# Side-chain swaps in an antibody Fv directed at a MoaD/ThiS family protein

The target was a MoaD/ThiS family protein from Gammaproteobacteria.

Target sequence (residues cited without a prefix): MNDLSAASETREVGINLFGGFRQFRKESTLSVNMESTFTVADLRRKVAGVFADDQEALSLLKASAFATDTRVLDETETVPTDVALALLPPVCGG

Starting Fv (heavy chain H: and light chain L:, each numbered sequentially): VH: EVQLVESGGGLVQPGGSLRLSCAASGFTSIMSEAHWVRQAPGKGLEWVAATIVPTGKTTYADSVKGRFTISADTSKNTAYLQMNSLRAEDTAVYYCARIPFGKGAGFDYWGQGTLVTVSS VL: DIQMTQSPSSLSASVGDRVTITCRASQSIRGSVAWYQQKPGKAPKLLIYSDDNLQSGVPSRFSGSRSGTDFTLTISSLQPEDFATYYCQQEYWSSTFGQGTKVEIK

Predicted complex (target, then binder):
């Protein structure tokens, strides 16, 4: 059974773009609408939709991490609702 | 209020080394980009290096690659520029600039600058 | 690498004049440009970010625009405190500044 009740309560999620991600957009922040509860994996898929026509951005996104102001988030974890978010390009391999 | 304070400039012989520091205070987040920008006497601004705090991803201007290393210590909220194999053309005022978490683009925070003179 | 070519290199103007400074990118960019003012002995000051957004505390006589590879800073009515050097900067990971434009009193 698909439960669509969570989709009726959505919120706007702001993501600060770091480093090389600023080359793809005029604005240094990205806003997406998400369900009130979502994982990092869900967020990555939504952001991938924003960059759907940009293979360079999609490749960088695959290698990048989502973070709060204090820590990097795991792919399967539920994103905290009370913190600002960042999209960080990869640490190693440049 | 955000403040950036550079230190470590001075007079050094060609081939010598210096380490610059940029201490930051007043940021609400440890996430930011730290940049070094230099200005030779009577000349324009030249971007030198950047790092993403705290992840450590770095990039450099071609003129300094292999000689300069940017780094950061998140526990001290301080960025560094290690300058090796210094040349006369590296003589400049070195500015620290930051792009803080949650701010727009552009360098809205700059330090006062620290002078590096490379001379025999 | 993308180069930012700024013009003119200098200009003389009077209080009240409309002043326009252009920065041209060497190729098309998807990112944006910032503009800075610098007075002698001081750090640069951000005026405009993301092509056309006025930084907080900057007078509304300053504006930015973009057309293709050309980015423009305009001062609609020059004031005595506006005599300074102006720089454009590509807002990108490997940032590049224009060469600067000195605005002098006529």
């Amino acid at each position: 059974m698909n439960d669509l009740s969570a989709a009726s309560e959505t919120r706007e999620v702001g993501i600060n773009l770091f480093g090389g991600f600023r080359q793809f957009r005029k604005e240094s922040t990205l806003s997406v609408n998400m369900e009130s509860t979502f994982t990092v994996a869900d967020l990555r898929r939504k952001v991938a939709g924003v960059f759907a026509d940009d293979q360079e951005a999609l490749s960088l996104l695959k290698a990048s991490a989502f973070a709060t102001d204090t820590r990097v988030l795991d792919e399967t974890e539920t994103v905290p609702t009370d913190v600002a978010l960042a999209l960080l390009p990869p640490v190693c391999g440049g | 209020e955000v403040q950036l304070v550079e230190s470590g400039g001075g007079l050094v012989q060609p081939g010598g080394s210096l380490r610059l520091s940029c201490a930051a205070s007043g940021f609400t987040s440890i996430m930011s980009e730290a940049h070094w920008v230099r200005q030779a006497p009577g000349k324009g601004l030249e971007w030198v290096a950047a790092t993403i705090v705290p992840t450590g991803k770095t990039t450099y201007a071609d003129s300094v690659k292999g000689r300069f290393t940017i780094s950061a210590d998140t526990s001290k909220n301080t960025a560094y520029l290690q300058m090796n194999s210094l040349r006369a053309e590296d003589t400049a005022v070195y500015y620290c600039a930051r792009i803080p978490f949650g701010k727009g683009a552009g360098f809205d925070y700059w330090g006062q600058g620290t002078l590096v003179t490379v001379s025999s | 690498d993308i180069q930012m070519t700024q013009s003119p290199s200098s200009l003389s103007a009077s209080v009240g004049d409309r002043v326009t400074i252009t920065c041209r990118a060497s190729q098309s960019i998807r990112g944006s440009v910032a503009w800075y003012q610098q007075k002698p002995g001081k750090a640069p000051k951000l005026l405009i970010y993301s092509d056309d957004n006025l930084q907080s505390g900057v007078p509304s006589r300053f504006s930015g625009s973009r057309s293709g590879t050309d980015f423009t800073l305009t001062i609609s009515s020059l004031q005595p405190e506006d005599f300074a050097t102006y720089y454009c900067q590509q807002e990108y990971w490997s940032s590049t500044f224009g060469q600067g434009t000195k605005v002098e009193i006529k």

None of these binders was made or assayed; all structures and binding effects are predictions.

## The light-chain contacts at Gln23 and Phe24

Design 1, the variant with L:Arg30 to Lys and L:Tyr92 to Ser, was predicted to bind better than the starting Fv. L:Lys30 kept the arginine's packing against Phe24 and its salt bridge to Asp54, and added a backbone-to-backbone hydrogen bond with Lys26. L:Ser92 gave up the tyrosine's hydrogen bond and packing with Gln23 and only grazed Arg22. The smaller side chains may have let the light chain settle closer, although neither swap was tested alone. Both were carried forward in the new incumbent.

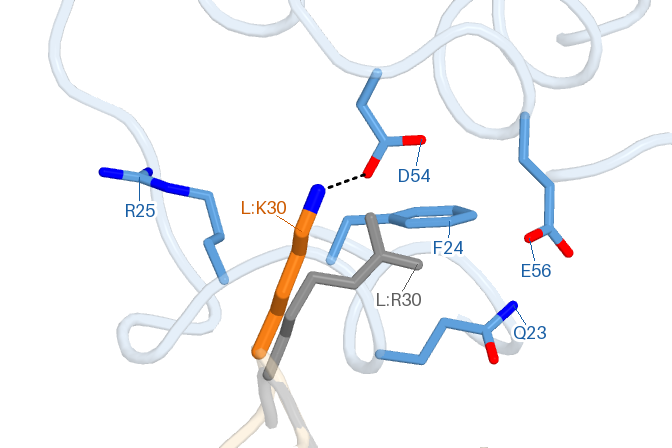
L:Arg30 to Lys near Gln23, Phe24 and Asp54, with the old side chain in gray, the new one in orange and target residues in blue. Dashes in these pictures mark polar contacts in a single prediction; the text follows the consensus of the predictions, so the two can differ.

## The heavy-chain loops and the target's strands

Following H:Ser29 to Asn, H:Phe101 to Asn and H:Gly102 to Leu, design 2 was expected to bind far less tightly than the incumbent. H:Phe101 had lain against Phe18, Thr68, Asp69, Ala84, Leu85 and Ala86, H:Ser29 had hydrogen-bonded to the Asp69 backbone, and H:Gly102 had brushed Asn16. The variant could not be placed reliably, so its contacts were unknown. Putting a polar amide on a largely nonpolar patch was one plausible cause. The swaps were dropped.

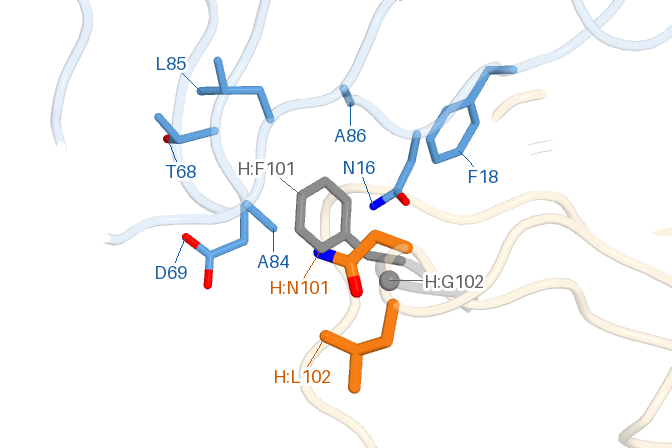
H:Phe101 to Asn and H:Gly102 to Leu, with Asn16, Phe18, Asp69 and Ala84 through Ala86.

With H:Ser32 to Arg, H:Thr55 to Asn and L:Asp51 to Ala in design 3, predicted binding became much worse. In the incumbent, H:Ser32 had lightly touched Phe18, H:Thr55 had rested on Leu88, and L:Asp51 had lain against Lys26. No trustworthy arrangement of the new complex emerged. Crowding by arginine near Phe18 or loss of either packing contact could have contributed, and the incumbent was retained.

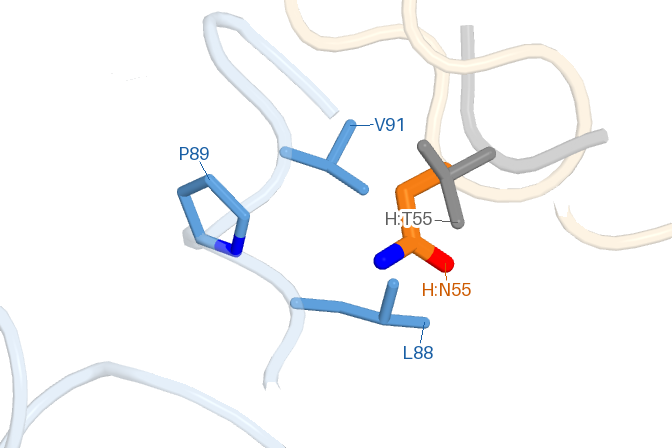
H:Thr55 to Asn beside Leu88, Pro89 and Val91.

Design 4, carrying H:Ser32 to Gly, H:Thr55 to Leu and L:Ser32 to Thr, was expected to bind less tightly than the incumbent. H:Gly32 still grazed Phe18, and H:Leu55 reached Val72 as well as Leu88. L:Thr32 stayed against Lys26 without the serine's hydrogen bond to its backbone. Elsewhere, H:Ile52 traded Phe18 for Leu88, and the backbone hydrogen bonds from H:Ala105 to Ser28 and from L:Lys30 to Lys26 disappeared. This suggested a shift of the Fv that new contacts at Pro90 and Gly94 did not repay. None of the swaps was kept.

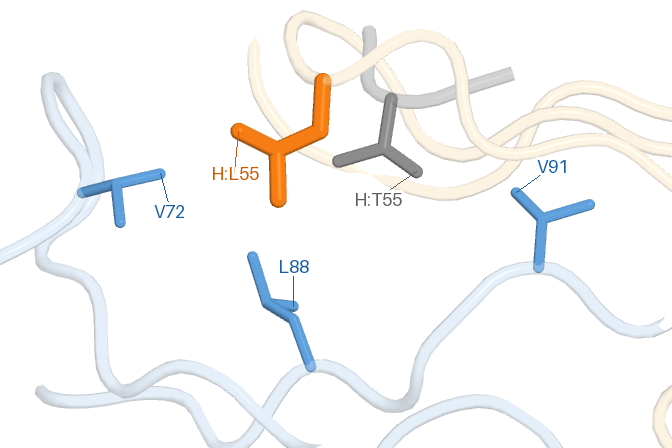
H:Thr55 to Leu among Val72, Leu88 and Val91.

## The target segment from Arg22 to Ser28

Design 5 combined H:Ile99 to Tyr, H:Gly104 to Arg and L:Gly31 to Asp, and counted as a large loss for predicted binding. H:Ile99 had skimmed Arg22, while the backbones of H:Gly104 and L:Gly31 had hydrogen-bonded to Ser28 and Gln23, respectively. The variant's position was too uncertain to assign contacts. Every swap added bulk, so a lack of room where the backbones met was a reasonable inference. The incumbent stood.

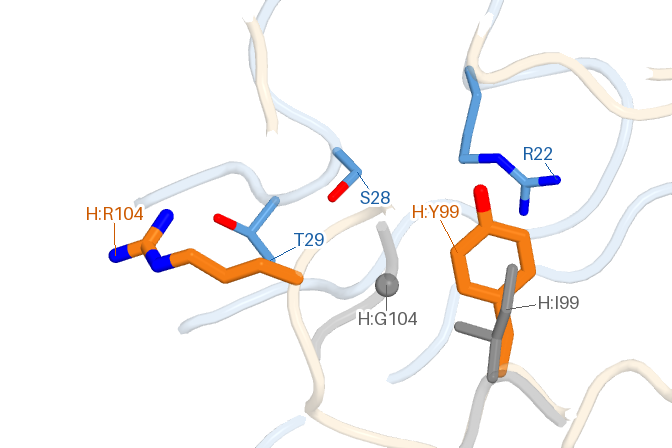
H:Gly104 to Arg and H:Ile99 to Tyr, laid onto the earlier design's pose near Arg22, Ser28 and Thr29.

In the model of design 6, L:Ser32 to Gly strengthened the interface. The serine had packed against Lys26 and hydrogen-bonded to its backbone, whereas glycine only brushed Arg22, Arg25 and Lys26. The backbone bond between L:Gly31 and Gln23 was also lost. In exchange, L:Ser50 gained a hydrogen bond to the Lys26 backbone, and the L:Glu91 backbone gained one to Arg22. Removing the side chain apparently let neighboring loops fit the target better. This design became the incumbent.

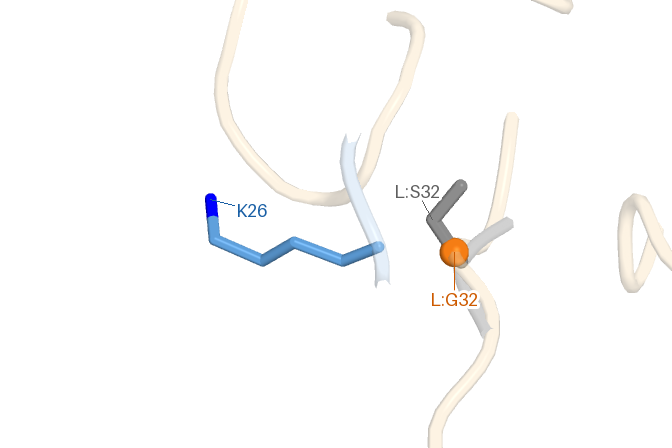
L:Ser32 to Gly next to Lys26.

## The Phe18 and Leu88 surface and its margins

Design 7, the variant with H:Met31 to Val, H:Lys57 to Asp and H:Pro100 to Val, was predicted to bind better than the incumbent. The methionine had contacted Asp69 and Leu88, while H:Val31 sat against Phe18 and Leu88, nonpolar partners suited to a compact branched side chain. Nearby, H:Ser29 gained packing with Asp69, and H:Ile30 gained a backbone-to-backbone hydrogen bond with Asp69 and contact with Arg71. H:Asp57 rested on Pro90 and Val91, which the lysine had only skimmed. Neither residue at H:100 held a lasting target contact. Closer seating of the first heavy-chain loop may have helped, but the credit could not be divided. All three swaps entered the incumbent.

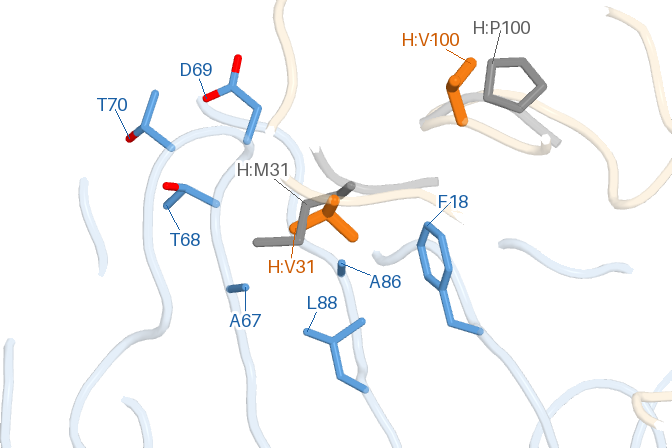
H:Met31 to Val and H:Pro100 to Val, with Phe18, Asp69, Ala86 and Leu88.

Following H:Phe101 to Ile and L:Lys30 to Asp, design 8 was expected to bind about as tightly as the incumbent. Isoleucine kept the contacts with Asp69, Leu85 and Ala86, lost Thr68 and added Asn16 and Ala84, suggesting that an aliphatic group could stand in for the ring. L:Asp30 lost the Asp54 salt bridge but preserved the Phe24 packing and the Lys26 backbone bond. The swaps may have been individually harmless or may have offset each other. Neither was adopted.

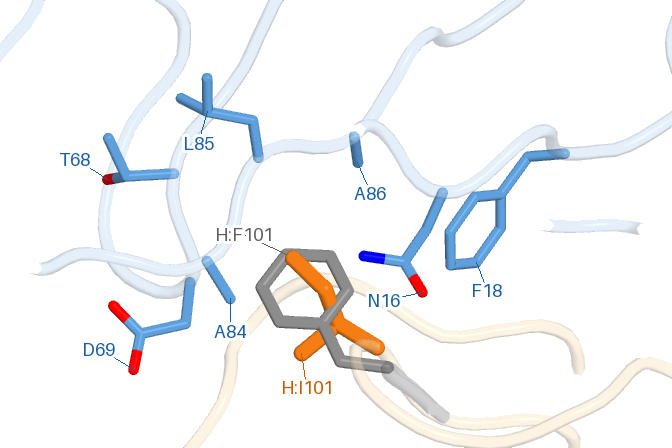
H:Phe101 to Ile near Asn16, Phe18, Thr68, Asp69 and Ala84 through Ala86.

As for H:Asp108 to Gln in design 9, predicted binding stayed about where it was. Neither side chain made persistent contact with the target, which probably explained why removing the charge mattered little. The incumbent kept its aspartate.

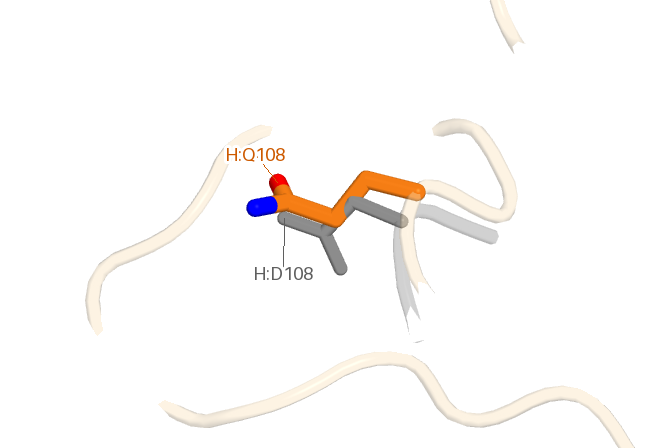
H:Asp108 to Gln, with no target residue near enough to be drawn.

Design 10, the H:Asp57 to Glu variant, was expected to bind about as well as the incumbent. The aspartate's packing against Pro90 and Val91 gave way to glancing contacts along Pro89 through Cys92. A snug fit here thus seemed to contribute little, and the swap was not retained.

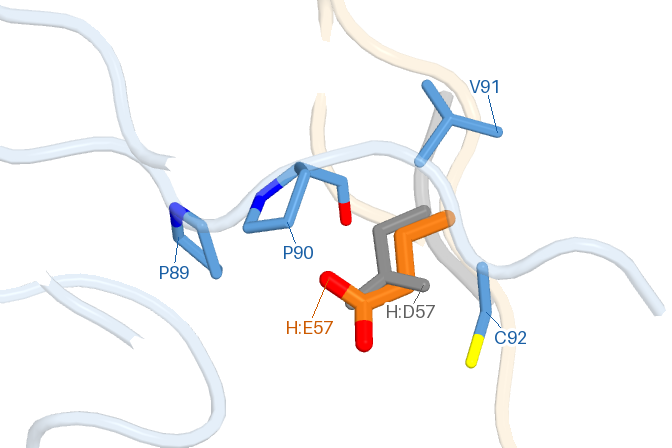
H:Asp57 to Glu alongside Pro89, Pro90, Val91 and Cys92.

Design 11 combined H:Thr28 to Asn, H:Ile52 to Ser and H:Phe101 to Arg, and amounted to a major setback for predicted binding. H:Asn28 grazed Asp69 as the threonine had, but H:Ser52 lost the isoleucine's hold on Phe18 and Pro89. H:Arg101 left the patch formed by Thr68, Asp69, Leu85 and Ala86 and merely brushed Asn16 and Phe18. Neighboring contacts rearranged, with H:Val31 reaching Ala86 and H:Pro54 reaching Leu88, while L:Ser50 lost a hydrogen bond to Lys26. Removal of hydrophobic packing at H:52 and H:101 was the likely cause, though their shares were unresolved. The swaps were discarded.

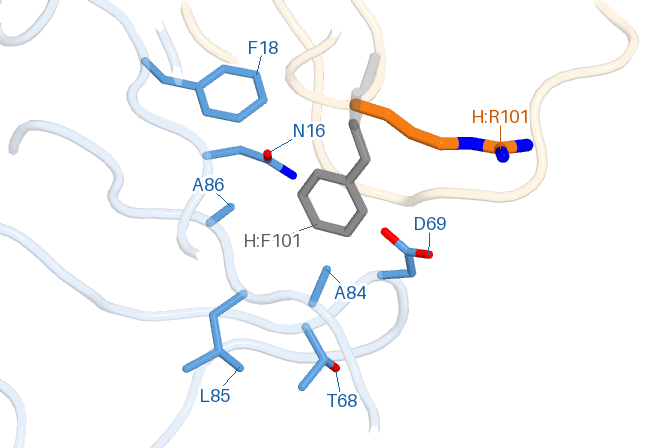
H:Phe101 to Arg with Asn16, Phe18, Thr68, Asp69, Leu85 and Ala86.

## The loops facing Gly19 through Ser28

In the model of design 12, L:Lys30 to Arg and L:Asp52 to Asn left the interface about as strong as the incumbent's. Arginine reproduced the lysine's contacts with Phe24, Lys26 and Asp54. L:Asn52 replaced a salt bridge to Lys26 with a hydrogen bond and removed a negative charge close to Glu27, so lost attraction and relieved repulsion may have balanced. The incumbent was unchanged.

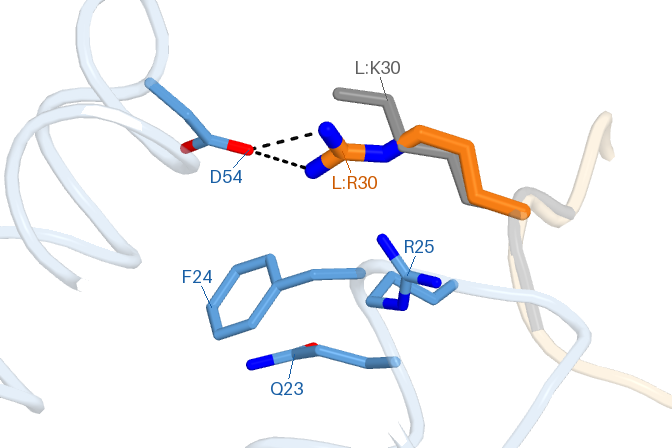
L:Lys30 to Arg near Gln23, Phe24, Arg25 and Asp54.

Design 13, the L:Trp93 to Phe variant, was predicted to bind about equally well. Tryptophan had covered Gly19 and Gly20, whereas phenylalanine covered only Gly19, which H:Ile52 now also contacted. Glycines leave the backbone exposed to a flat ring, and the smaller ring apparently sufficed. The incumbent kept tryptophan.

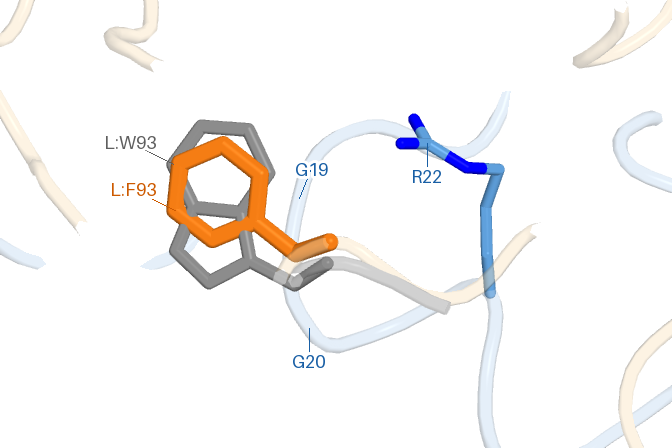
L:Trp93 to Phe beside Gly19, Gly20 and Arg22.

Following H:Lys103 to Phe, design 14 was expected to hold the target about as tightly as the incumbent. Lysine had scarcely reached Ser28, and phenylalanine made only faint contact with Asn16 and Ser28. The ring seemed to find no surface to bury against, and it was not carried forward.

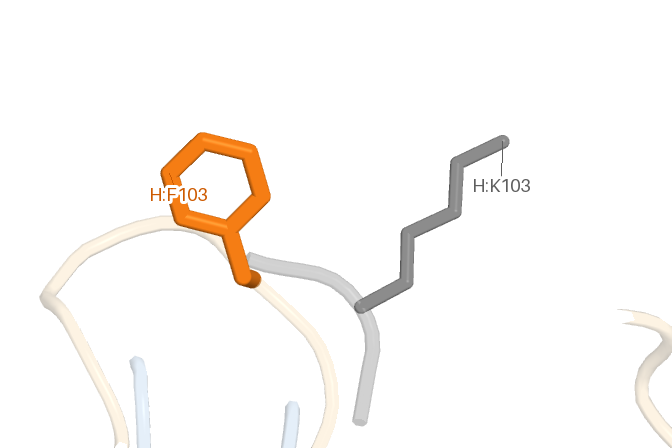
H:Lys103 to Phe, with the old binder laid onto the new pose and no target residue near enough to be drawn.

With H:Lys103 to Asn in design 15, computed binding again stayed roughly level. Asparagine brushed Asn16 in addition to the lysine's marginal partner, Ser28. Similar results for charged, aromatic and small polar residues implied that this side chain contributed little. Lysine remained.

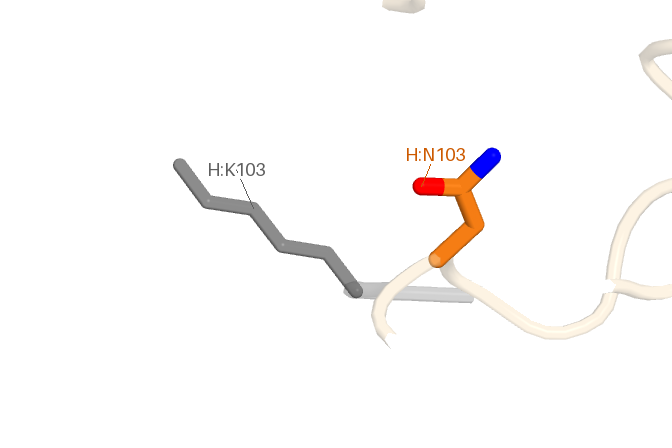
H:Lys103 to Asn, with the old binder superposed on the new pose and no target residue within drawing range.

## The target's C-terminal loop

Design 16, carrying H:Asp57 to Tyr, H:Ala105 to Gly and L:Gly31 to Ser, was expected to bind less tightly than the incumbent. Tyrosine lay against Pro89 instead of Pro90 and Val91. H:Gly105 lost the backbone hydrogen bond to Ser28 and only grazed Arg22, while L:Ser31 kept the glycine's light contacts. L:Asp51 exchanged packing for a salt bridge with Lys26, and L:Asp52 no longer sat close to Glu27, but the L:Ser50 backbone lost its bond to Lys26. The missing backbone bonds may have outweighed the better charge pairing, although no single swap could be blamed. All were dropped.

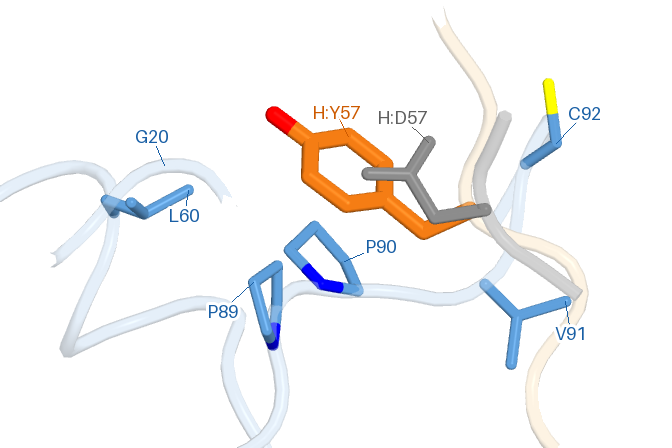
H:Asp57 to Tyr with Gly20, Leu60 and Pro89 through Cys92.

Design 17, H:Asp57 to Ser, was judged neutral for predicted binding. Serine gave up Pro90, stayed against Val91 and hydrogen-bonded to the backbones of Val91 and Gly94, and L:Trp93 also reached Gly94. These additions brought no evident gain, perhaps because bonds to an exposed chain end compete with water and restrict its motion. The incumbent was retained.

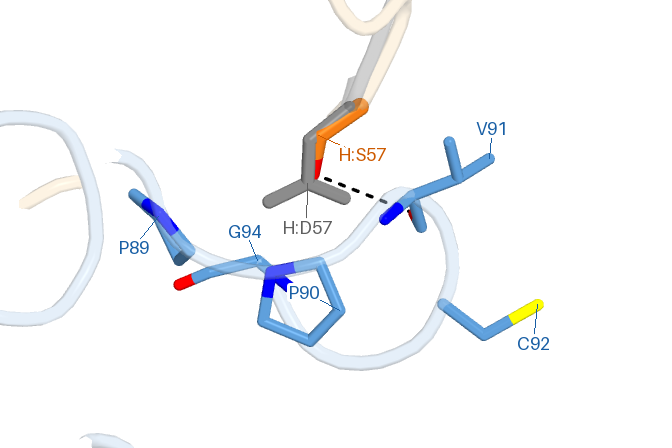
H:Asp57 to Ser alongside Pro89 through Cys92 and Gly94.

## The interface as a whole

Design 7 was the best overall, with a confidently modelled interface and far better predicted binding than the starting Fv. It carried H:Met31 to Val, H:Lys57 to Asp, H:Pro100 to Val, L:Arg30 to Lys, L:Ser32 to Gly and L:Tyr92 to Ser.

Final sequence: VH: EVQLVESGGGLVQPGGSLRLSCAASGFTSIVSEAHWVRQAPGKGLEWVAATIVPTGDTTYADSVKGRFTISADTSKNTAYLQMNSLRAEDTAVYYCARIVFGKGAGFDYWGQGTLVTVSS VL: DIQMTQSPSSLSASVGDRVTITCRASQSIKGGVAWYQQKPGKAPKLLIYSDDNLQSGVPSRFSGSRSGTDFTLTISSLQPEDFATYYCQQESWSSTFGQGTKVEIK

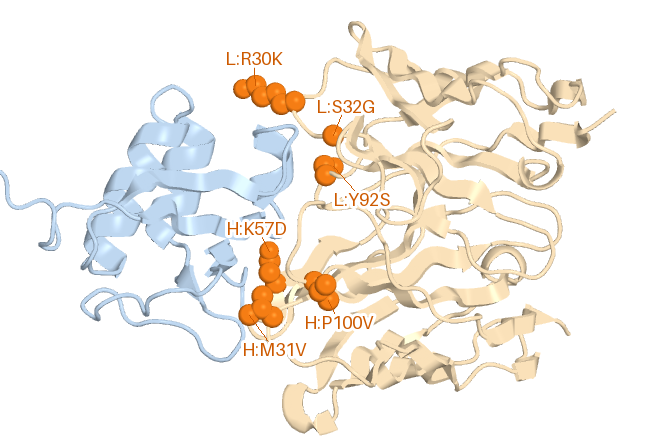
The final complex, with the target in pale blue, the binder in pale orange and side chains that differ from the start as orange spheres.

The predictions favored nonpolar side chains over the surface formed by Phe18, Leu85, Ala86, Leu88 and Pro89: valine at H:31, isoleucine at H:52 and phenylalanine, or possibly isoleucine, at H:101. Polar contacts bordered this patch. H:Ser29 and H:Ile30 bonded to the Asp69 backbone, and H:Glu33, which was never varied, paired with Arg22.

Along Arg22 through Ser28, the predictions favored small residues and backbone hydrogen bonds, including those made by H:Ala105, L:Lys30, L:Ser50 and L:Glu91. Glycine at L:32 was the only improvement isolated by a single swap. There was more freedom elsewhere: H:57 accepted Asp, Glu or Ser, H:103 accepted Lys, Phe or Asn, and L:93 accepted Trp or Phe.

The changes to avoid were inferred only from combined swaps. On that evidence, the predictions disfavored polar or charged replacements at H:52 and H:101, bulky residues at small positions such as H:32, H:102 and H:104, and changes that cost the backbone hydrogen bond to Ser28.